Fitting an antibody to a charged helical surface of a GntR-type protein

The site on this target, an HTH gntR-type domain-containing protein from Actinomycetes, posed a problem of mixed chemistry. Glutamates and arginines lay along its helices beside small hydrophobic patches and loops. A binder had to cover the nonpolar parts while finding partners for any polar groups it shielded from water.

Target sequence: MVATSPRGTFRSIAEELRGELTGEGAIERVPPESELSARFGVARGTVRKALAVLRDEGLIEPVHGLGWRRTAGADRRPLVERIEAVIRADMKPGDVFLSEAKLCERLGASRVAVRSAVAQLEGRGLLEARPGKPRLVRALPDKTSES

Starting antibody Fv: VH: EVQLVESGGGLIQPGGSLRLSCVVSGFILHKALMSWIRQAPGKGLEWVSVITVFGGTKYADSVKGRFTISRDSSQNTLYLQMNSLRAEDTAVYYCARTYSSDVAWGQGTLVTVSS VL: DIQMTQSPSPLSASVGDRVTITCQASQDVESLLNWYQQKPGKAPKLLIHDASSLEAGVPSRFSGSGSGTDFTFTISSLQPEDIATYYCQQRYSPEGTFGGGTKVEIK

Modelled complex:
């Protein structure tokens, strides 16, 4: 009798994650591969196979240097403008701003690109950096200053 | 609304057995990595056992072969079967879900192993 | 098992002091590290997850930094209610091992 891996093959992981990525309360960001490996008790290669299944289904896409995010509709505006739109739509001065990880996930952009765009917004006075803390929204973007 | 409630602790003689229970609510038990963690009086936290989502189990060397983690998802209950108990197993035993951004611990149940 | 070495243990400081606790992992755990506060007779309370992410409702004087093997937990200005024991826990492997703890006391 061979002790098989629990139905913990990559297909079972893909099924579980698919449920988390669809429906009400769906997650926006796929947890890191190491977290998934520990949670399911499987090798990272098995996790990567599961993620590839979801990628091939169009449900997730890679984020340069940051893992995976849920696939979203196309938005080809410059990243700075896309972040400004998030601020205008959802936020007020004094609000805690989204983490870089959350921005990467929501906007489908690399960590490097997000950091560059956020630095521009900090330089323009829209965001306030705080050491070891989430940024704050400092001001709302002017609609006429869209680039 | 996540709750974990341990029970089954008590006073037992060395060599005896106890089964700890942890009744959970607010999440689906078998979809979470679940741990037993203990703390001897005046000492630090010590990981004891884990059951992963797909049912794989691991044990600290100090309890391996004597303790068994299990779960019954139909009853939303995690178990720790403790056999061949020793004085050094005396501790508060917690069940915990710590592999989630929404971390949860039970209140703990005291096991005292004394002749 | 991944060994977690925590220092100092114990620590005495005055109200208003900056308190720094370190945690070293025996191997790279990425940023998969939690910091907990435990008061006597209570279960541990999560303060910081993923090395640096502050839990909702946790005072801003608490912070964490680091990745890989070296992690730092800081209380920027110690308050009397911060008397507790602090633990790190790695979440990189299923074993979920803890540091030895740092008991923080007021001088």
């Amino acid at each position: 009798m061979v002790a098989t891996s629990p139905r913990g093959t990559f297909r079972s992981i893909a099924e579980e994650l698919r449920g988390e990525l669809t429906g009400e309360g769906a997650i926006e960001r796929v947890p890191p591969e190491s977290e998934l490996s520990a949670r399911f008790g499987v090798a990272r290669g098995t996790v990567r196979k599961a993620l590839a299944v979801l990628r091939d289904e169009g449900l997730i896409e890679p984020v340069h240097g940051l893992g995976w995010r849920r696939t979203a509709g196309a938005d080809r505006r410059p990243l700075v403008e896309r972040i400004e739109a998030v601020i205008r739509a959802d936020m007020k001065p004094g609000d805690v701003f989204l983490s870089e990880a959350k921005l990467c996930e929501r906007l489908g952009a690399s960590r490097v690109a997000v950091r560059s765009a956020v630095a521009q917004l900090e330089g323009r006075g829209l965001l306030e950096a705080r050491p070891g803390k989430p940024r704050l929204v400092r001001a709302l973007p002017d609609k006429t200053s869209e680039s | 609304e996540v709750q974990l409630v341990e029970s089954g602790g008590g006073l037992i003689q060395p060599g005896g057995s106890l089964r700890l229970s942890c009744v959970v609510s607010g999440f689906i038990l078998h979809k979470a990595l679940m741990s037993w963690i203990r703390q001897a009086p005046g000492k630090g936290l010590e990981w004891v056992s884990v059951i992963t989502v797909f049912g794989g189990t691991k044990y600290a060397d100090s309890v391996k072969g004597r303790f068994t983690i299990s779960r019954d998802s139909s009853q939303n209950t995690l178990y720790l079967q403790m056999n061949s108990l020793r004085a050094e197993d005396t501790a508060v035993y917690y069940c915990a879900r710590t592999y989630s951004s929404d971390v949860a611990w039970g209140q703990g149940t005291l096991v005292t192993v004394s002749s | 098992d991944i060994q977690m070495t925590q220092s100092p243990s114990p620590l005495s400081a005055s109200v208003g002091d900056r308190v720094t606790i370190t945690c070293q992992a025996s191997q790279d755990v990425e940023s998969l590290l939690n910091w907990y506060q435990q008061k006597p007779g209570k279960a541990p309370k999560l303060l910081i997850h993923d090395a640096s992410s502050l839990e909702a409702g946790v005072p801003s004087r608490f912070s964490g930094s680091g990745s890989g093997t070296d992690f730092t937990f800081t209380i920027s200005s110690l308050q009397p209610e911060d008397i507790a024991t602090y633990y790190c826990q790695q979440r990189y492997s299923p074993e979920g091992t803890f540091g030895g703890g740092t008991k923080v006391e007021i001088k």

All structures and binding effects described here were computed, and none was measured. Residues are numbered sequentially along each chain, without an antibody numbering scheme. Binder residues are labelled VH or VL, and all others belong to the target. Each design was built from and compared with the reference, meaning the best design up to that point, initially the starting Fv.

The first design changed VH Val53 to Thr and VL Tyr92 to Phe, and the predicted effect was strongly negative. VH Val53 had rested against Arg39 and Phe40, with a backbone hydrogen bond to Arg39, while VL Tyr92 had touched Ser34 and hydrogen-bonded to Arg44. Adding a hydroxyl at a nonpolar contact and removing one from a polar contact could each have been costly, but no reliable binding pose emerged to show this.

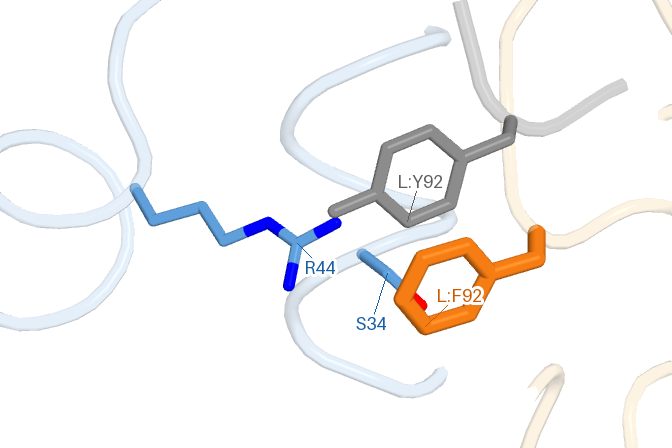
VL Tyr92 to Phe beside Ser34 and Arg44, with the old side chain gray, the new one orange and target residues blue. Dashes in these pictures mark polar contacts in a single prediction; some don't hold up in repeat predictions, and the text doesn't count them.

Changing VH Tyr99 to Val, VL Leu32 to Glu and VL Tyr92 to Gln had a large negative predicted effect. The complex could not be modelled with confidence. VL Leu32 had lain against Ser34 and Glu35, so a glutamate there may have been repelled. The other changes removed the rings that had contacted Ala38 and Ser34.

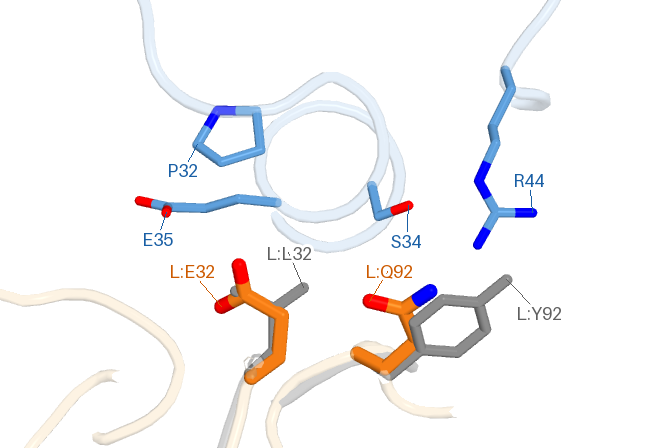
VL Tyr92 to Gln and VL Leu32 to Glu, overlaid on the earlier pose near Pro32, Ser34, Glu35 and Arg44.

For VH Lys31 to Ala, VH Tyr99 to Thr and VL Pro94 to Ser, the predicted effect was sharply negative. Alanine could not replace the lysine's salt bridge to Glu16, and both of the other changes put small polar groups where residues had packed against Ala38. With the pose uncertain, these remained only plausible causes.

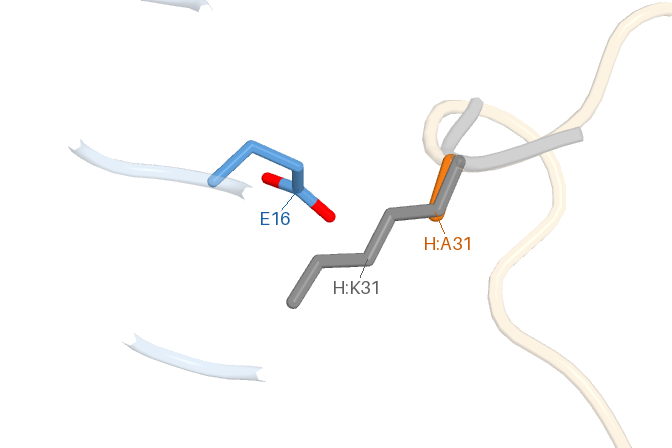
VH Lys31 to Ala, overlaid on the earlier pose near Glu16.

The next design combined VH Phe54 to Leu with VH Tyr99 to Phe. Its predicted effect was positive, and it became the reference. VH Phe54 had touched Ile13, Phe40 and Val42, whereas the leucine kept only Phe40. VH Phe99 met Ala38 as the tyrosine had. Both positions stayed hydrophobic, but the contacts did not explain the gain, and neither change was tested alone.

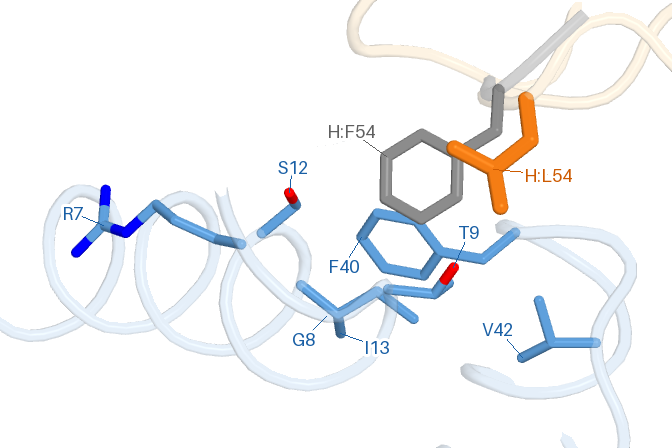
VH Phe54 to Leu among target residues including Thr9, Ile13, Phe40 and Val42.

VH Phe99 to Trp, VL Arg91 to Pro and VL Tyr92 to Phe together gave a strongly negative predicted effect. Although VL Arg91 had sat near the like charge of target Arg29, it had also formed a salt bridge with Glu35, which proline could not do. Tryptophan added bulk beside Ala38, and VL Tyr92 had by then been touching only Ser34. No dependable pose was found.

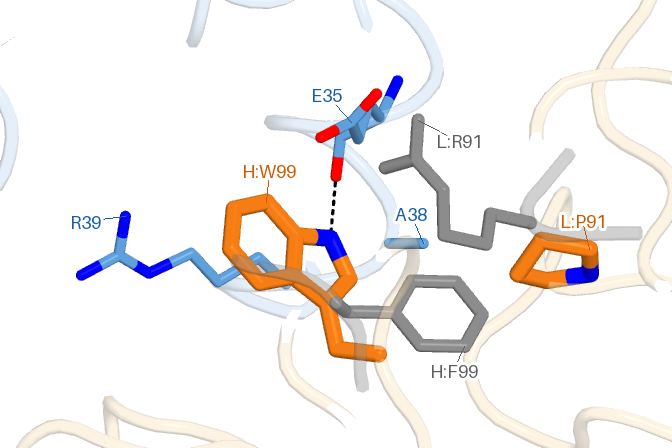
VH Phe99 to Trp and VL Arg91 to Pro near Glu35, Ala38 and Arg39.

When VH Phe99 to Trp was joined by VH Ser100 to Pro and VH Val103 to Ala, the predicted effect was heavily negative. VH Ser100 had only grazed Glu35, and VH Val103 had made no lasting contact. The binding mode became uncertain, perhaps because the larger ring fitted poorly or the proline reshaped the third VH loop.

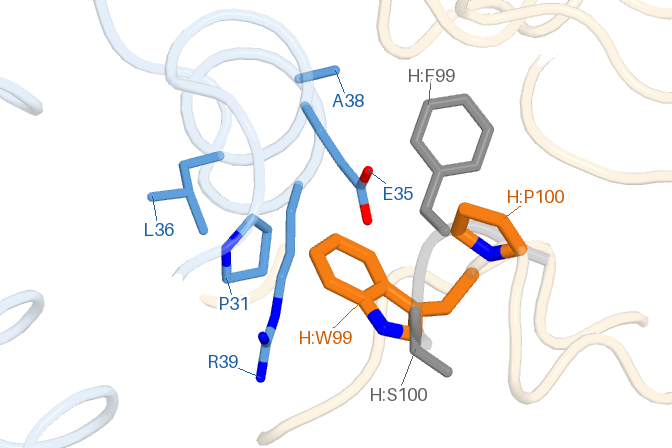
VH Phe99 to Trp and VH Ser100 to Pro near target residues including Glu35, Ala38 and Arg39.

Another design changed VH Leu29 to Arg, VH Ser101 to Gly and VH Asp102 to Asn. The predicted effect was strongly positive, making this the new reference. Where the leucine had made no steady contact, VH Arg29 hydrogen-bonded to the backbone of Glu24 and lay against Gly25. VH positions 101 and 102 made no steady contact before or after.

Elsewhere, VH His30 gained contact with Glu20, VH Phe99 moved from Ala38 to Glu20, and VH Thr52 gained a hydrogen bond to the Phe40 backbone. The arginine's reach, a more flexible loop and a more positive net charge near the target's glutamates may all have helped, but their shares could not be separated.

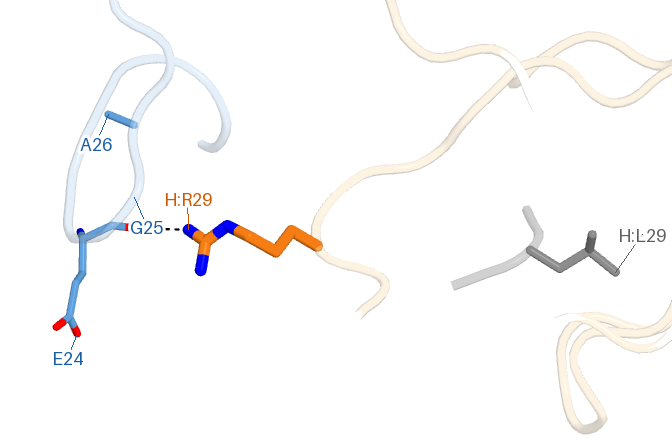
VH Leu29 to Arg near Glu24, Gly25 and Ala26, with the old binder overlaid on the new pose.

Pairing VL Leu32 to Ile with VL Pro94 to Val produced a large negative predicted effect and no trustworthy pose. The original residues had covered Ser34 and Glu35, and Ala38, respectively. Both replacements were nonpolar too, which suggested that side-chain shape or the proline's hold on its loop mattered.

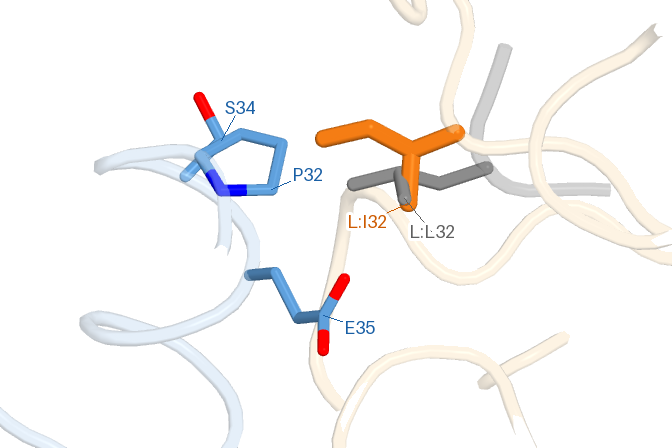
VL Leu32 to Ile beside Pro32, Ser34 and Glu35.

With VH Thr52 to Ser and VL Tyr92 to Glu, the predicted effect was strongly negative. The threonine had packed against Phe40 and Gly41 as well as bonding to the Phe40 backbone. Serine kept the hydroxyl but lacked the methyl group, while glutamate replaced the ring on Ser34 with a charge. The pose was too uncertain to tell which mattered.

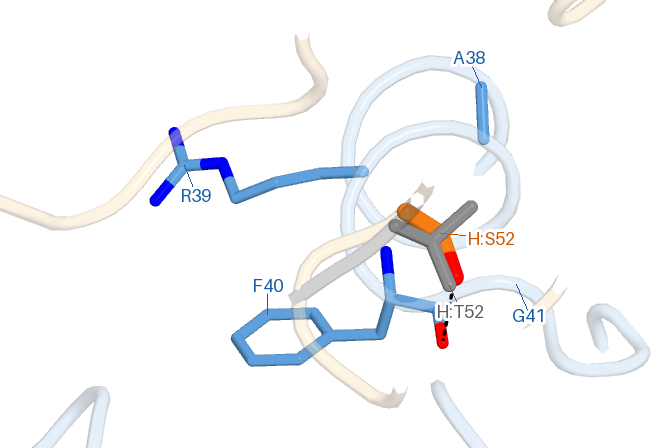
VH Thr52 to Ser beside Ala38, Arg39, Phe40 and Gly41.

A design with VH Lys31 to Thr and VL Arg91 to Lys had a sharply negative predicted effect. VL Lys91 preserved the salt bridge to Glu35, but VH Thr31 only brushed Glu16, making that lost charge pair the likelier cause. VH Phe99 also slid from Glu20 back to Ala38, gaining a backbone hydrogen bond to Arg39, while VH Arg29 left Gly25 and VH Thr52 lost its bond to Phe40.

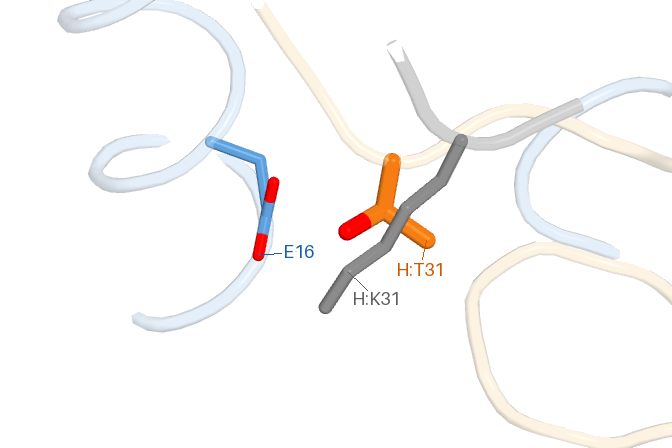
VH Lys31 to Thr beside Glu16.

Changing VH His30 to Tyr and VL Tyr92 to His left the predicted effect about neutral, and the reference stood. VH Tyr30 kept the contact with Glu20 and added a hydrogen bond to the Gly25 backbone. VL His92 traded packing on Ser34 for a hydrogen bond to it. The new bonds may merely have repaid the cost of displacing water.

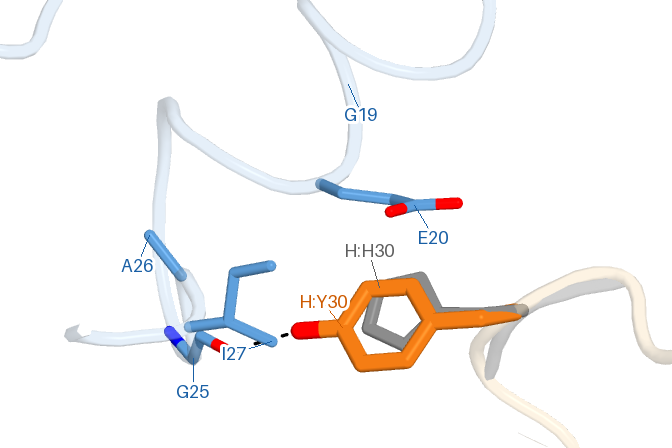
VH His30 to Tyr near Gly19, Glu20, Gly25, Ala26 and Ile27.

The predicted effect of VH Ser100 to Thr with VL Tyr92 to Phe was strongly negative. In this reference VH Ser100 hydrogen-bonded to Glu35, whereas the threonine made only glancing contact with Glu35 and Arg39. VL Phe92 still lay on Ser34. VH Phe99 left Glu20 and Arg39 for Ala38, and VH Thr52 lost its bond to Phe40, suggesting that small changes could unsettle the wider interface.

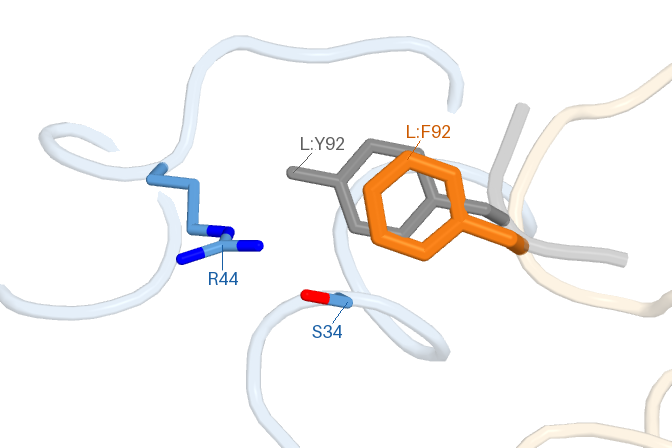
VL Tyr92 to Phe beside Ser34 and Arg44.

VH Leu54 to Ile, VH Ser100 to Pro and VL Arg91 to Glu had a large negative predicted effect. The antibody could not be placed reliably. Glu35 stood to lose both its hydrogen bond and its salt bridge, and to face a like charge instead. Isoleucine also altered the shape of a side chain that now covered Ile13 and Phe40.

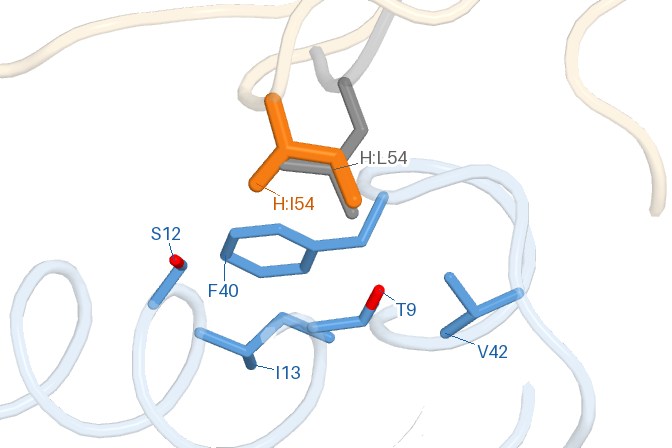
VH Leu54 to Ile among Thr9, Ser12, Ile13, Phe40 and Val42.

Combining VH Thr52 to Ser, VL Glu30 to Asp and VL Tyr92 to Leu gave a strongly negative predicted effect, without a credible pose. VL Glu30 had hydrogen-bonded to Ser34 and paired with Arg44, and the shorter aspartate may not have reached them. The other changes removed a methyl beside Phe40 and Gly41 and the ring on Ser34.

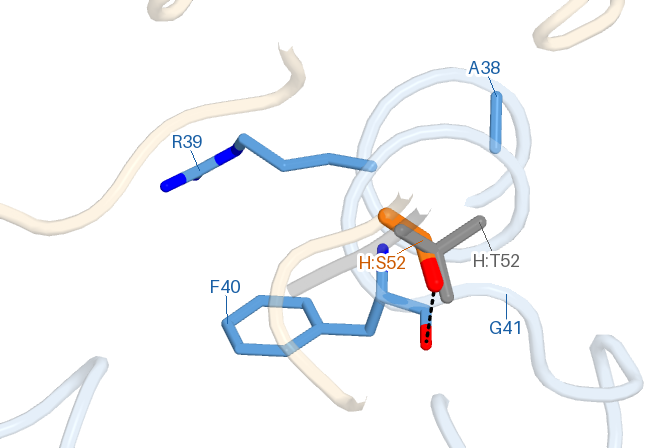
VH Thr52 to Ser near Ala38, Arg39, Phe40 and Gly41.

The best design overall therefore carried five changes, all in VH: Leu29 to Arg, Phe54 to Leu, Tyr99 to Phe, Ser101 to Gly and Asp102 to Asn. Its predicted effect relative to the start was strongly positive, and its interface was modelled with moderate confidence.

Final antibody Fv: VH: EVQLVESGGGLIQPGGSLRLSCVVSGFIRHKALMSWIRQAPGKGLEWVSVITVLGGTKYADSVKGRFTISRDSSQNTLYLQMNSLRAEDTAVYYCARTFSGNVAWGQGTLVTVSS VL: DIQMTQSPSPLSASVGDRVTITCQASQDVESLLNWYQQKPGKAPKLLIHDASSLEAGVPSRFSGSGSGTDFTFTISSLQPEDIATYYCQQRYSPEGTFGGGTKVEIK

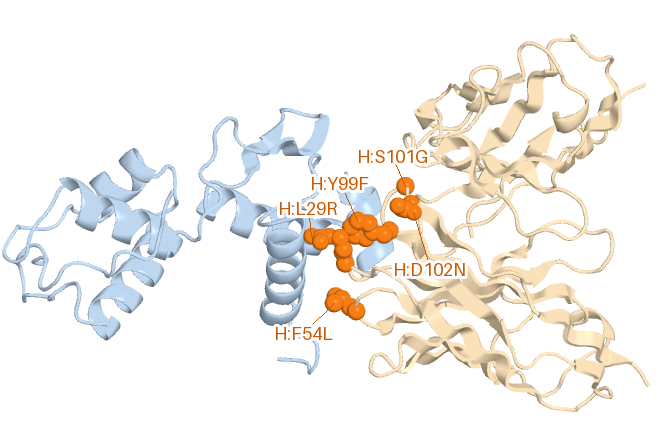
The final complex, with the target pale blue, the binder pale orange and side chains that differ from the start as orange spheres.

The predictions favored a binder that met the target's charges with long, oppositely charged side chains: VH Lys31 for Glu16, VL Arg91 for Glu35 and VL Glu30 for Arg44. Polar support came from VH Arg29 at the Glu24 backbone, VH Thr52 at the Phe40 backbone and VH Ser100 at Glu35. Moderately sized hydrophobic residues supplied the packing, with VH Leu33, Val53, Leu54 and Phe99 around Ile13, Glu20, Arg39 and Phe40, and VL Leu32 and Pro94 on Ser34, Glu35 and Ala38. Polar rings suited VH position 30 and VL position 92.

The predictions disfavored designs that gave up salt bridges, put new acids near Glu35, introduced proline into the third loop of either chain, or swapped VH position 99 for tryptophan or a small residue. Even conservative changes at established contacts often fared poorly. Because every design combined changes, these preferences were inferred from groups and not established for single residues.